Designing a minibinder against a Bertelyvirus tape measure protein

The surface this binder covers, on the tape measure protein of a Bertelyvirus, is part helix and part loop, with aromatic side chains set among charged ones. The binder is a helical protein of 87 residues. All structures and changes in binding described here come from prediction, not experiment.

The target, possibly one domain of the full protein: MLSRQTRTQHIVLVTVDPAKFTPEFMEEFRAHFFDYETIEEHIEHLGSLYGRGVIEGFPHEFIEGYGVAKEMGISFKTLVEQTELLYDYEEVEIRP

The starting binder: GLEEEYAELRERIKSKSPEEVRKILKLRLSYNKKLIVERFPGNEELEKKLQELINEIDEKDDKEEQFRTYIEVAAVFKELFDEAYNQ

Predicted complex (target, then binder):
């Protein structure tokens, strides 16, 4: 059995049109999905969905609770996507 | 995967009765149906299909089966949306 750990980093830019996040939308989303009070909580949520690959991030994608991404003023951009092997299980410390 | 996608939802329903879970899951799907139907007004076949999918939650008495059905239905919602959008 051979096991190795890897780390994948996703740095994503989530852009939203704050005018689309009306008080009515914010209340409807809280009533049906998650108790988010701020647009930043929505940005964090959307970034998590995109970075984990739950949503594809296409302009015309239907996103649960938001509808069509572009029509809700939501867009995504991957800034960094990197995977690396972690050495914690494979490192041997040699001391003089 | 799909269960990681809904991990927060799974935690919210963990302590709830099957009746409460059914209500929560149908409420979420009903709101998503509203969003889709508003985008494609007059498409009665789409609205009917979406409602039939929501009603599948009622066919399950076990919370785990309700949750799995929700995940499957949510995926079909996206497929039906994409199909209608590309018409």
């Amino acid at each position: 059995m051979l096991s190795r750990q890897t780390r994948t980093q996703h740095i994503v830019l989530v852009t939203v049109d704050p005018a689309k996040f009306t008080p009515e939308f914010m209340e409807e989303f809280r009533a049906h999905f998650f108790d988010y009070e701020t647009i930043e909580e929505h940005i964090e949520h959307l970034g998590s969905l995109y970075g984990r690959g739950v949503i594809e991030g296409f302009p015309h994608e239907f996103i649960e609770g938001y509808g069509v991404a572009k029509e809700m003023g939501i867009s995504f951009k991957t800034l960094v996507e990197q995977t690396e092997l972690l050495y914690d299980y494979e490192e041997v410390e040699i001391r003089p | 995967g799909l269960e990681e996608e809904y991990a927060e939802l799974r935690e919210r329903i963990k302590s709830k009765s099957p009746e409460e879970v059914r209500k929560i899951l149908k409420l979420r799907l009903s709101y998503n149906k509203k969003l889709i139907v508003e985008r494609f007004p007059g498409n009665e076949e789409l609205e009917k299909k979406l409602q039939e999918l929501i009603n599948e939650i009622d066919e399950k008495d076990d919370k785990e089966e309700q949750f799995r059905t929700y995940i499957e239905v949510a995926a079909v919602f996206k497929e039906l949306f994409d199909e209608a959008y590309n018409q």

The binder's helix 2 lies across the target's H32, F33 and the loop from F62 to Y66, and reaches target E71. Helix 1 meets target F34, V54 and E64, while helix 4 meets target H60, F62 and V68. Each variant is compared with the baseline, the best design up to that point.

1. The predicted effect of R12A with N32S on binding, judged against the starting baseline, is a reduction. Binder R12, in helix 1, donates a hydrogen bond to the backbone of target F33, which alanine cannot do. Binder N32, in helix 2, rests against target F62 and E64 and hydrogen bonds to the G65 backbone, whereas serine keeps only F62. Both shorter side chains give up backbone bonds, so either could be responsible.

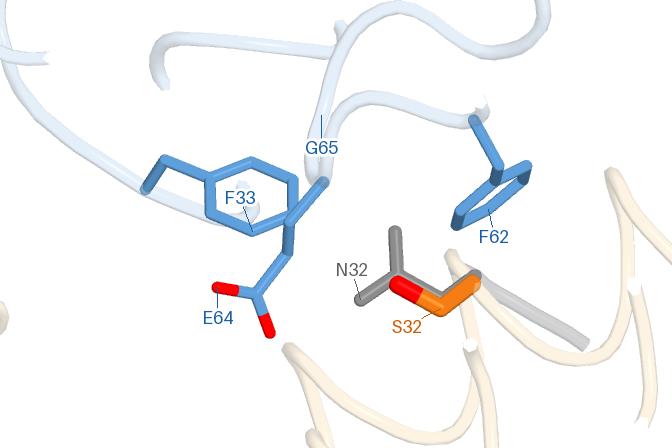
N32S near target F33, F62, E64 and G65, with the old side chain gray, the new one orange and target residues blue. These views use one predicted model apiece and draw its polar contacts as dashes; the text follows the consensus of the predictions, so the two can differ.

2. Consider L27G with R28M, both in helix 2. Relative to the baseline, the predicted affinity is raised. Glycine gives up most of the leucine's contact with target H32. Methionine keeps the arginine's contact with target F33 but loses its salt bridge to E64, and binder R12 gains a hydrogen bond to the target's H32 backbone. A nonpolar chain may suit the phenylalanine better, or the glycine may let H32 settle differently. Both mutations enter the baseline.

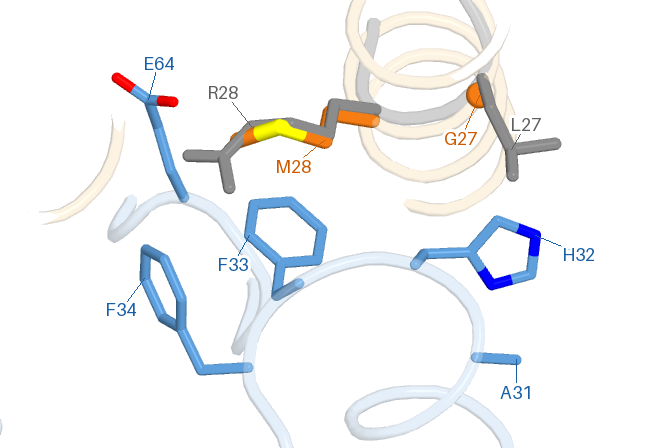
R28M and L27G beside target H32, F33, F34 and E64.

3. The computed effect of E5R with Y70L on binding is detrimental. In helix 1, arginine keeps the glutamate's contact with target V54 and adds a hydrogen bond to its backbone. In helix 4, leucine has no hydroxyl to maintain the tyrosine's bond to target E64. Binder K78 gains a salt bridge to target E61, while binder R12 loses its bond to target H32. The new interactions apparently do not cover the losses.

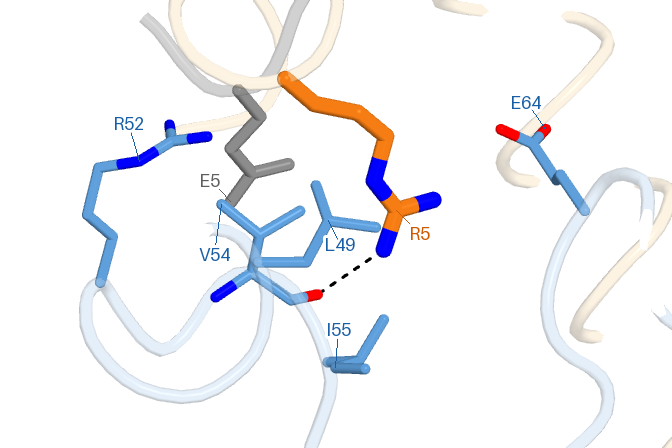
E5R near target R52, V54 and E64.

4. The effect of A7R with A74M on predicted binding is an improvement over the baseline. Binder A74, in helix 4, only grazes target E64, whereas methionine lies against both F62 and E64, plausibly filling spare room. In helix 1, A7 has no steady contact, and arginine puts a positive charge near target R52, hardly an obvious benefit. Binder E8 trades a hydrogen bond to target H45 for packing. The methionine is the easier explanation, but neither mutation is tested alone. Both are carried forward.

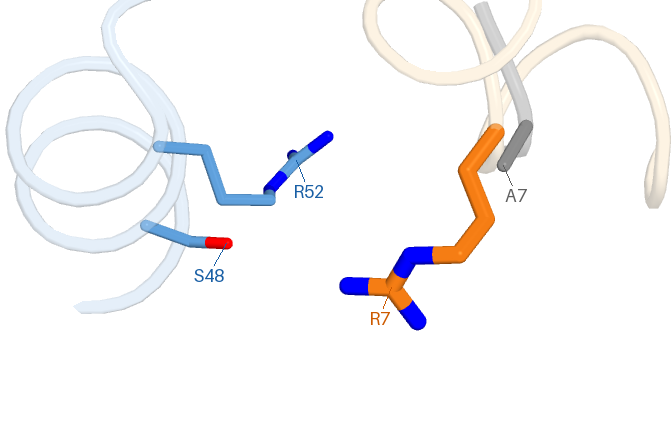
A7R beside target S48 and R52.

5. Consider E5R with E38I. The modelled affinity falls below the baseline's. Binder R5 again touches target V54 and bonds to its backbone, while position 38, in helix 2, has no steady target contact as either residue. The contacts do not explain the decline, though both mutations remove negative charge.

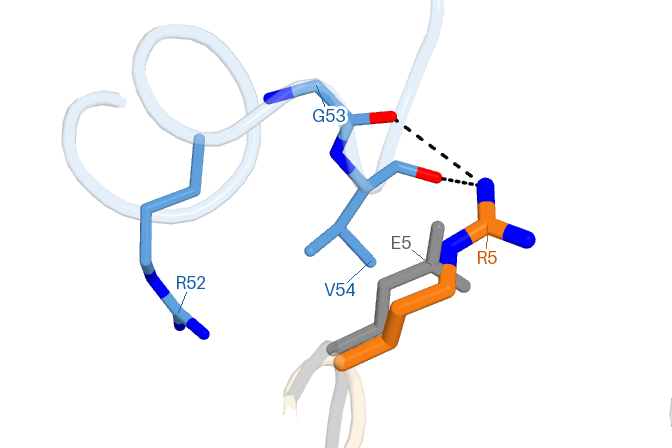
E5R beside target R52, G53 and V54.

6. The predicted effect of E4R with E5R on binding is unfavorable. Binder position 4 keeps its hydrogen bond to target R52, which uses the binder's backbone, and position 5 stays against target V54. With those contacts unchanged, electrostatics is the natural suspect, since acids near a target arginine have become bases.

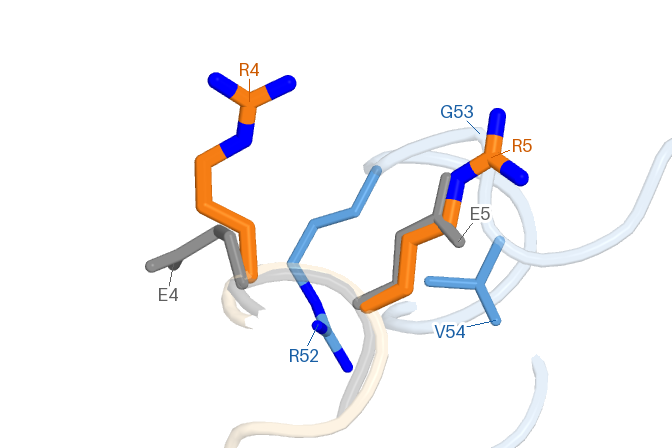
E4R and E5R near target R52, G53 and V54.

7. Judged against the baseline, the effect of E4R with Y31F is a reduction in predicted binding. Binder R4 loses the backbone bond and only brushes target R52. In helix 2, phenylalanine keeps the tyrosine's contacts with target E28, H32, F33 and G65. Binder G27 gains a backbone bond to target H32, but binder E8 comes away from target H45. The visible losses lie along helix 1.

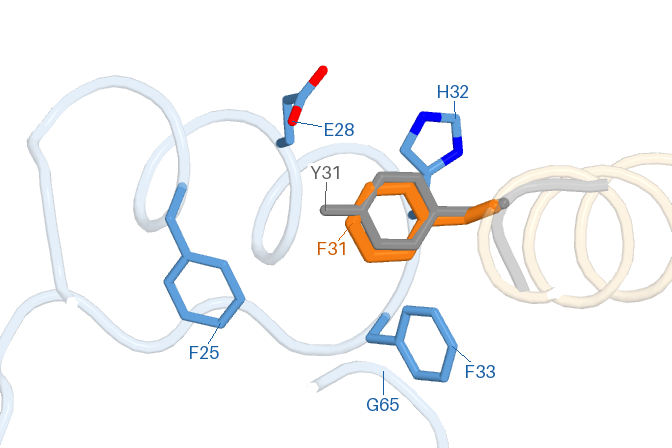
Y31F among target F25, E28, H32, F33 and G65.

8. Consider Y31F with E38I. The computed affinity is lower than the baseline's. The ring at binder position 31 keeps its neighbors, and I38 stays clear of the target. Binder G27, L35 and Y70 gain contacts with target H32, G67 and E64 respectively, while binder E8 again leaves target H45. Added contacts evidently need not improve a design, and the cause here is unclear.

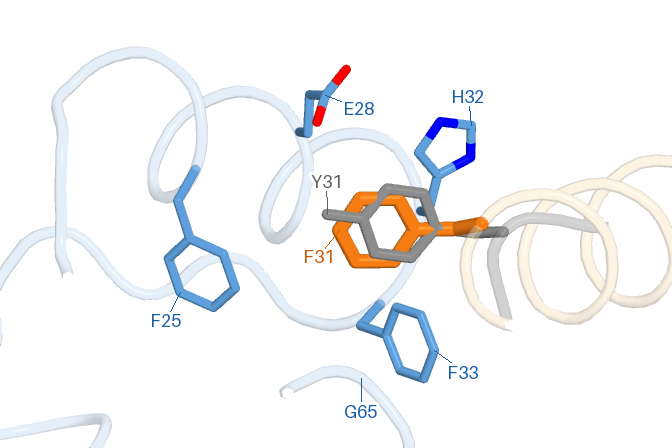
Y31F beside target E28, H32, F33 and G65.

9. The predicted effect of Y31F with I36A on binding is about neutral. Binder F31 sits among the same target residues as the tyrosine. In helix 2, alanine gives up most of the isoleucine's contact with target F62, but binder F77 now touches that ring, perhaps compensating. Binder N32 and L35 also pick up target F33 and G67 respectively. Neither the hydroxyl nor the isoleucine seems indispensable in this combination. The baseline stays.

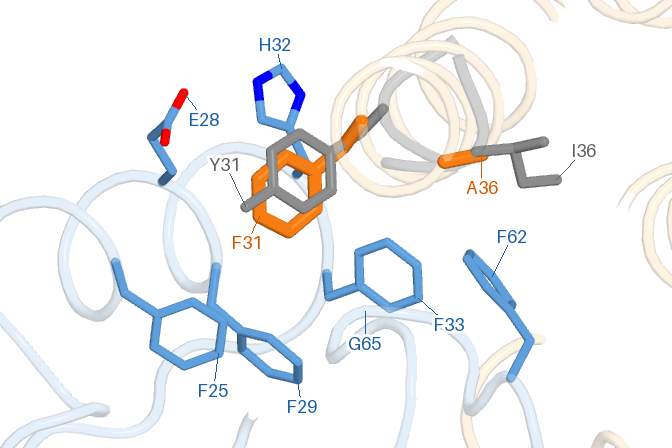
Y31F and I36A near target H32, F33, F62 and G65.

10. The effect of E5R with K34R, judged against the baseline, is a reduction in modelled binding. Binder K34, in helix 2, has no steady partner, whereas arginine forms a salt bridge to target E28. Position 5 still touches target V54. Every variant carrying E5R has fallen behind, whatever its partner, which suggests that reversing this charge is costly.

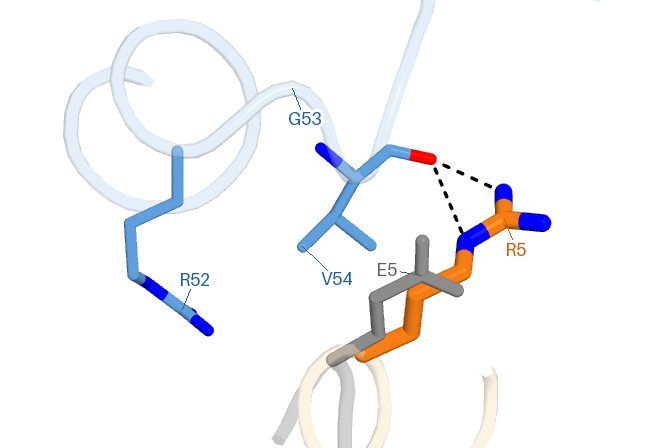
E5R next to target R52, G53 and V54.

11. Consider E5V with G27T. The expected affinity is lowered relative to the baseline. Valine keeps the contact with target V54 and adds a backbone bond to R52, and threonine restores packing against target H32. However, binder E8 loses target H45 and its salt bridge to R52, bonding to target Y36 instead, and binder R12 leaves target F34. This rearrangement along helix 1 may outweigh the local gains.

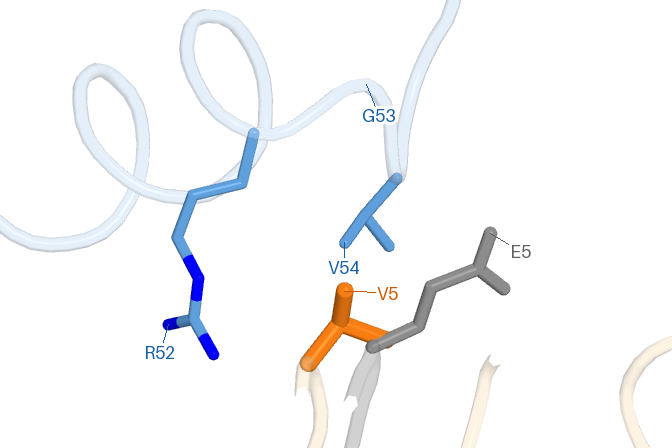
E5V beside target R52, G53 and V54.

12. The computed effect of R7K with L35Y on binding is strongly detrimental. Binder K7 no longer sits close to target R52 and only grazes target P96. In helix 2, L35 fits against target F62, G65 and Y66, whereas tyrosine exchanges G65 for G67. Binder E8 also loses target H45. A large, rigid ring may fit poorly where leucine lies close to the loop backbone.

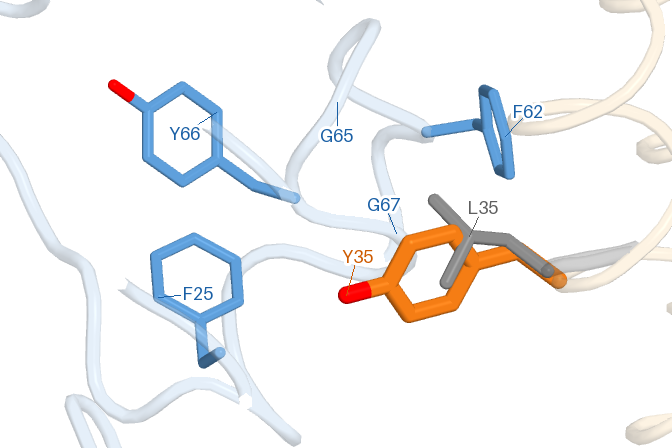
L35Y against target F62, G65, Y66 and G67.

13. Against the baseline, the predicted effect of E8S with Y31H is a reduction in binding. Binder E8 touches target F34 and H45 and forms a salt bridge with R52, while the short, neutral serine keeps only F34. Binder E4 takes over the bridge but loses its backbone bond to that arginine. Histidine retains the tyrosine's neighbors, though with a smaller, more polar ring. Either mutation could contribute.

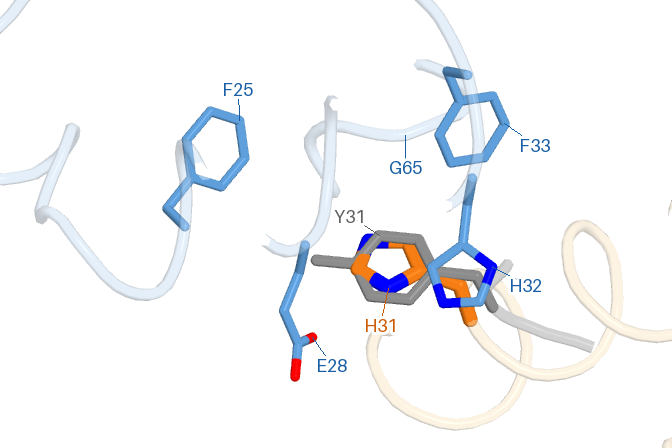
Y31H among target E28, H32, F33 and G65.

14. Consider R12Q with F81A. The predicted affinity drops far below the baseline's. Binder R12 bonds to the backbone of target H32 and F33 and lies against F34, whereas glutamine keeps only the F33 bond. In helix 4, F81 spans target F62 and V68, and alanine touches only F62. Polar anchoring and hydrophobic cover shrink together, which probably accounts for the size of the loss.

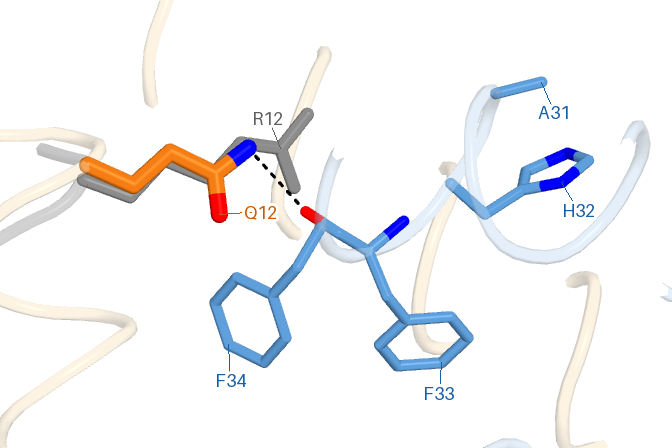
R12Q near target H32, F33 and F34.

15. The modelled effect of Y31H with L35Y on binding is severely detrimental. Histidine keeps the ring contacts and even adds hydrogen bonds to target E28 and the G65 backbone. Binder Y35 again shifts from target G65 toward G67, and binder E8 loses target H45. Both variants containing L35Y fall steeply, making it the leading suspect, although it is never tested alone.

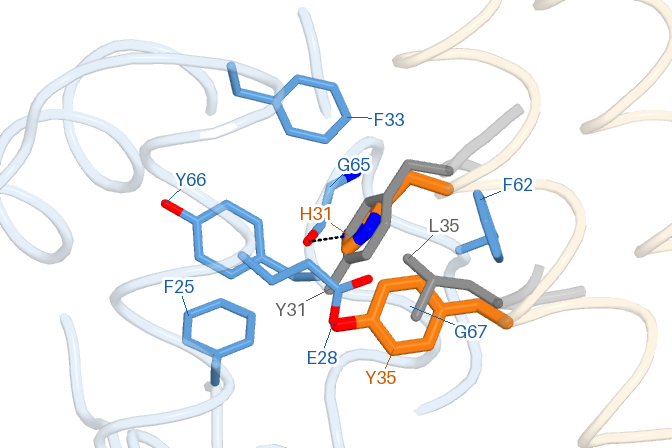
Y31H and L35Y near target E28, F33, F62, G65, Y66 and G67.

16. The effect of Y31D with R39Y, judged against the baseline, is a large reduction in predicted binding. This variant cannot be placed reliably on the target, so its contacts are unknown. By inference, aspartate removes the ring beside target H32 and F33 and brings negative charge toward target E28. Tyrosine, in helix 2, cannot reproduce the salt bridge from binder R39 to target E71.

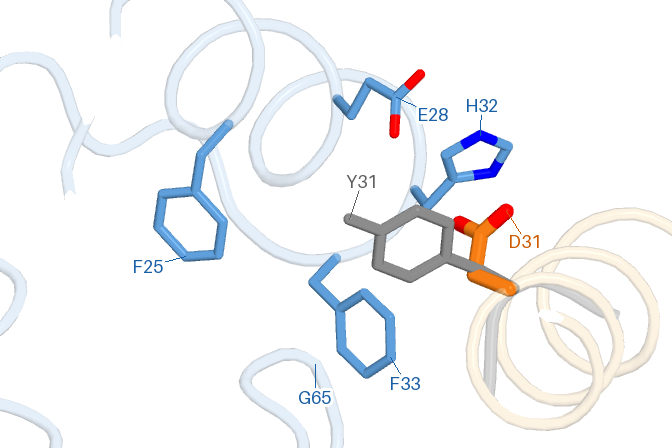
Y31D, with the variant laid onto the earlier design's pose, near target E28, H32, F33 and G65.

17. Consider M28V with M74S. The computed affinity is lowered from the baseline. Valine still touches target F33. Serine replaces the methionine's packing against target F62 and E64 with a hydrogen bond to E64, while binder Y6 loses both its bond to and its packing against that glutamate. This fits the idea that nonpolar bulk helps at position 74, though valine's shorter reach and weaker helix preference may also matter.

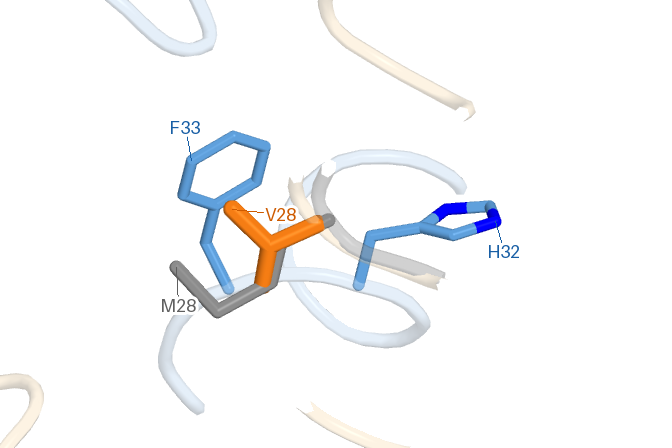
M28V beside target H32 and F33.

18. The predicted effect of E8D with R39M on binding is detrimental. Aspartate keeps the charge and the contact with target F34 but, a methylene shorter, misses H45 and R52. Methionine touches target V68 in place of the arginine's salt bridge to E71, and binder R12 leaves target F34. The lost ion pairs are the likely cost.

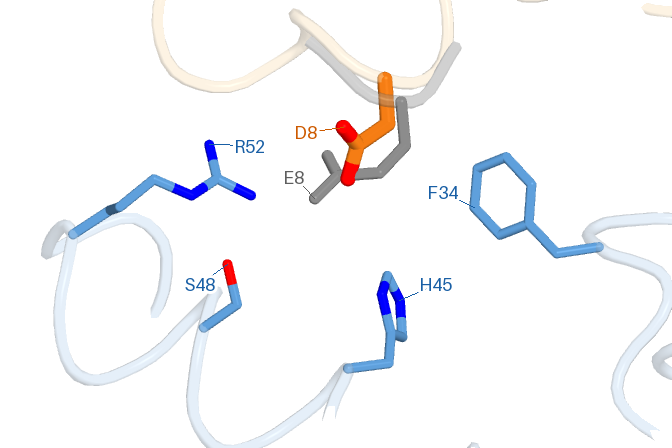
E8D near target F34, H45, S48 and R52.

The best design overall is variant 4, which carries A7R, L27G, R28M and A74M. It is predicted to bind better than the start, with a confidently modelled interface.

Its sequence: GLEEEYRELRERIKSKSPEEVRKILKGMLSYNKKLIVERFPGNEELEKKLQELINEIDEKDDKEEQFRTYIEVMAVFKELFDEAYNQ

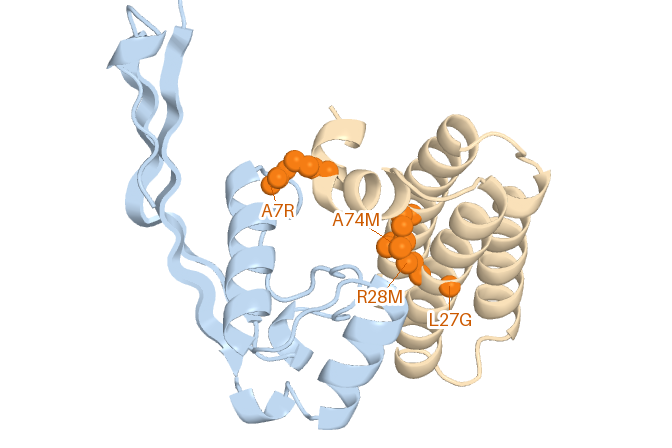
The final complex, with the target pale blue, the binder pale orange and the side chains that differ from the start as orange spheres.

Because the mutations come in pairs, the preferences at single positions remain inferences. Over the target's aromatic patches, the predictions favor well-fitted, largely nonpolar side chains. These are binder M28 and a tyrosine or possibly phenylalanine at 31 against target F33, and binder L35, M74 and F81 around target F62. Binder I36 appears more negotiable, and the contributions of G27 and R7 are unresolved.

Around those patches, the predictions favor polar side chains with enough reach. Binder R12 and N32 bond to the target backbone, binder Y6 and Y70 bond to target E64, and binder E8 and R39 pair with target R52 and E71 respectively. They also favor keeping binder E4 and E5 acidic. They disfavor arginine at those two positions, tyrosine at 35, histidine or aspartate at 31, and shorter side chains at 8, 12, 32, 74 and 81, even where a variant offers a new hydrogen bond in exchange.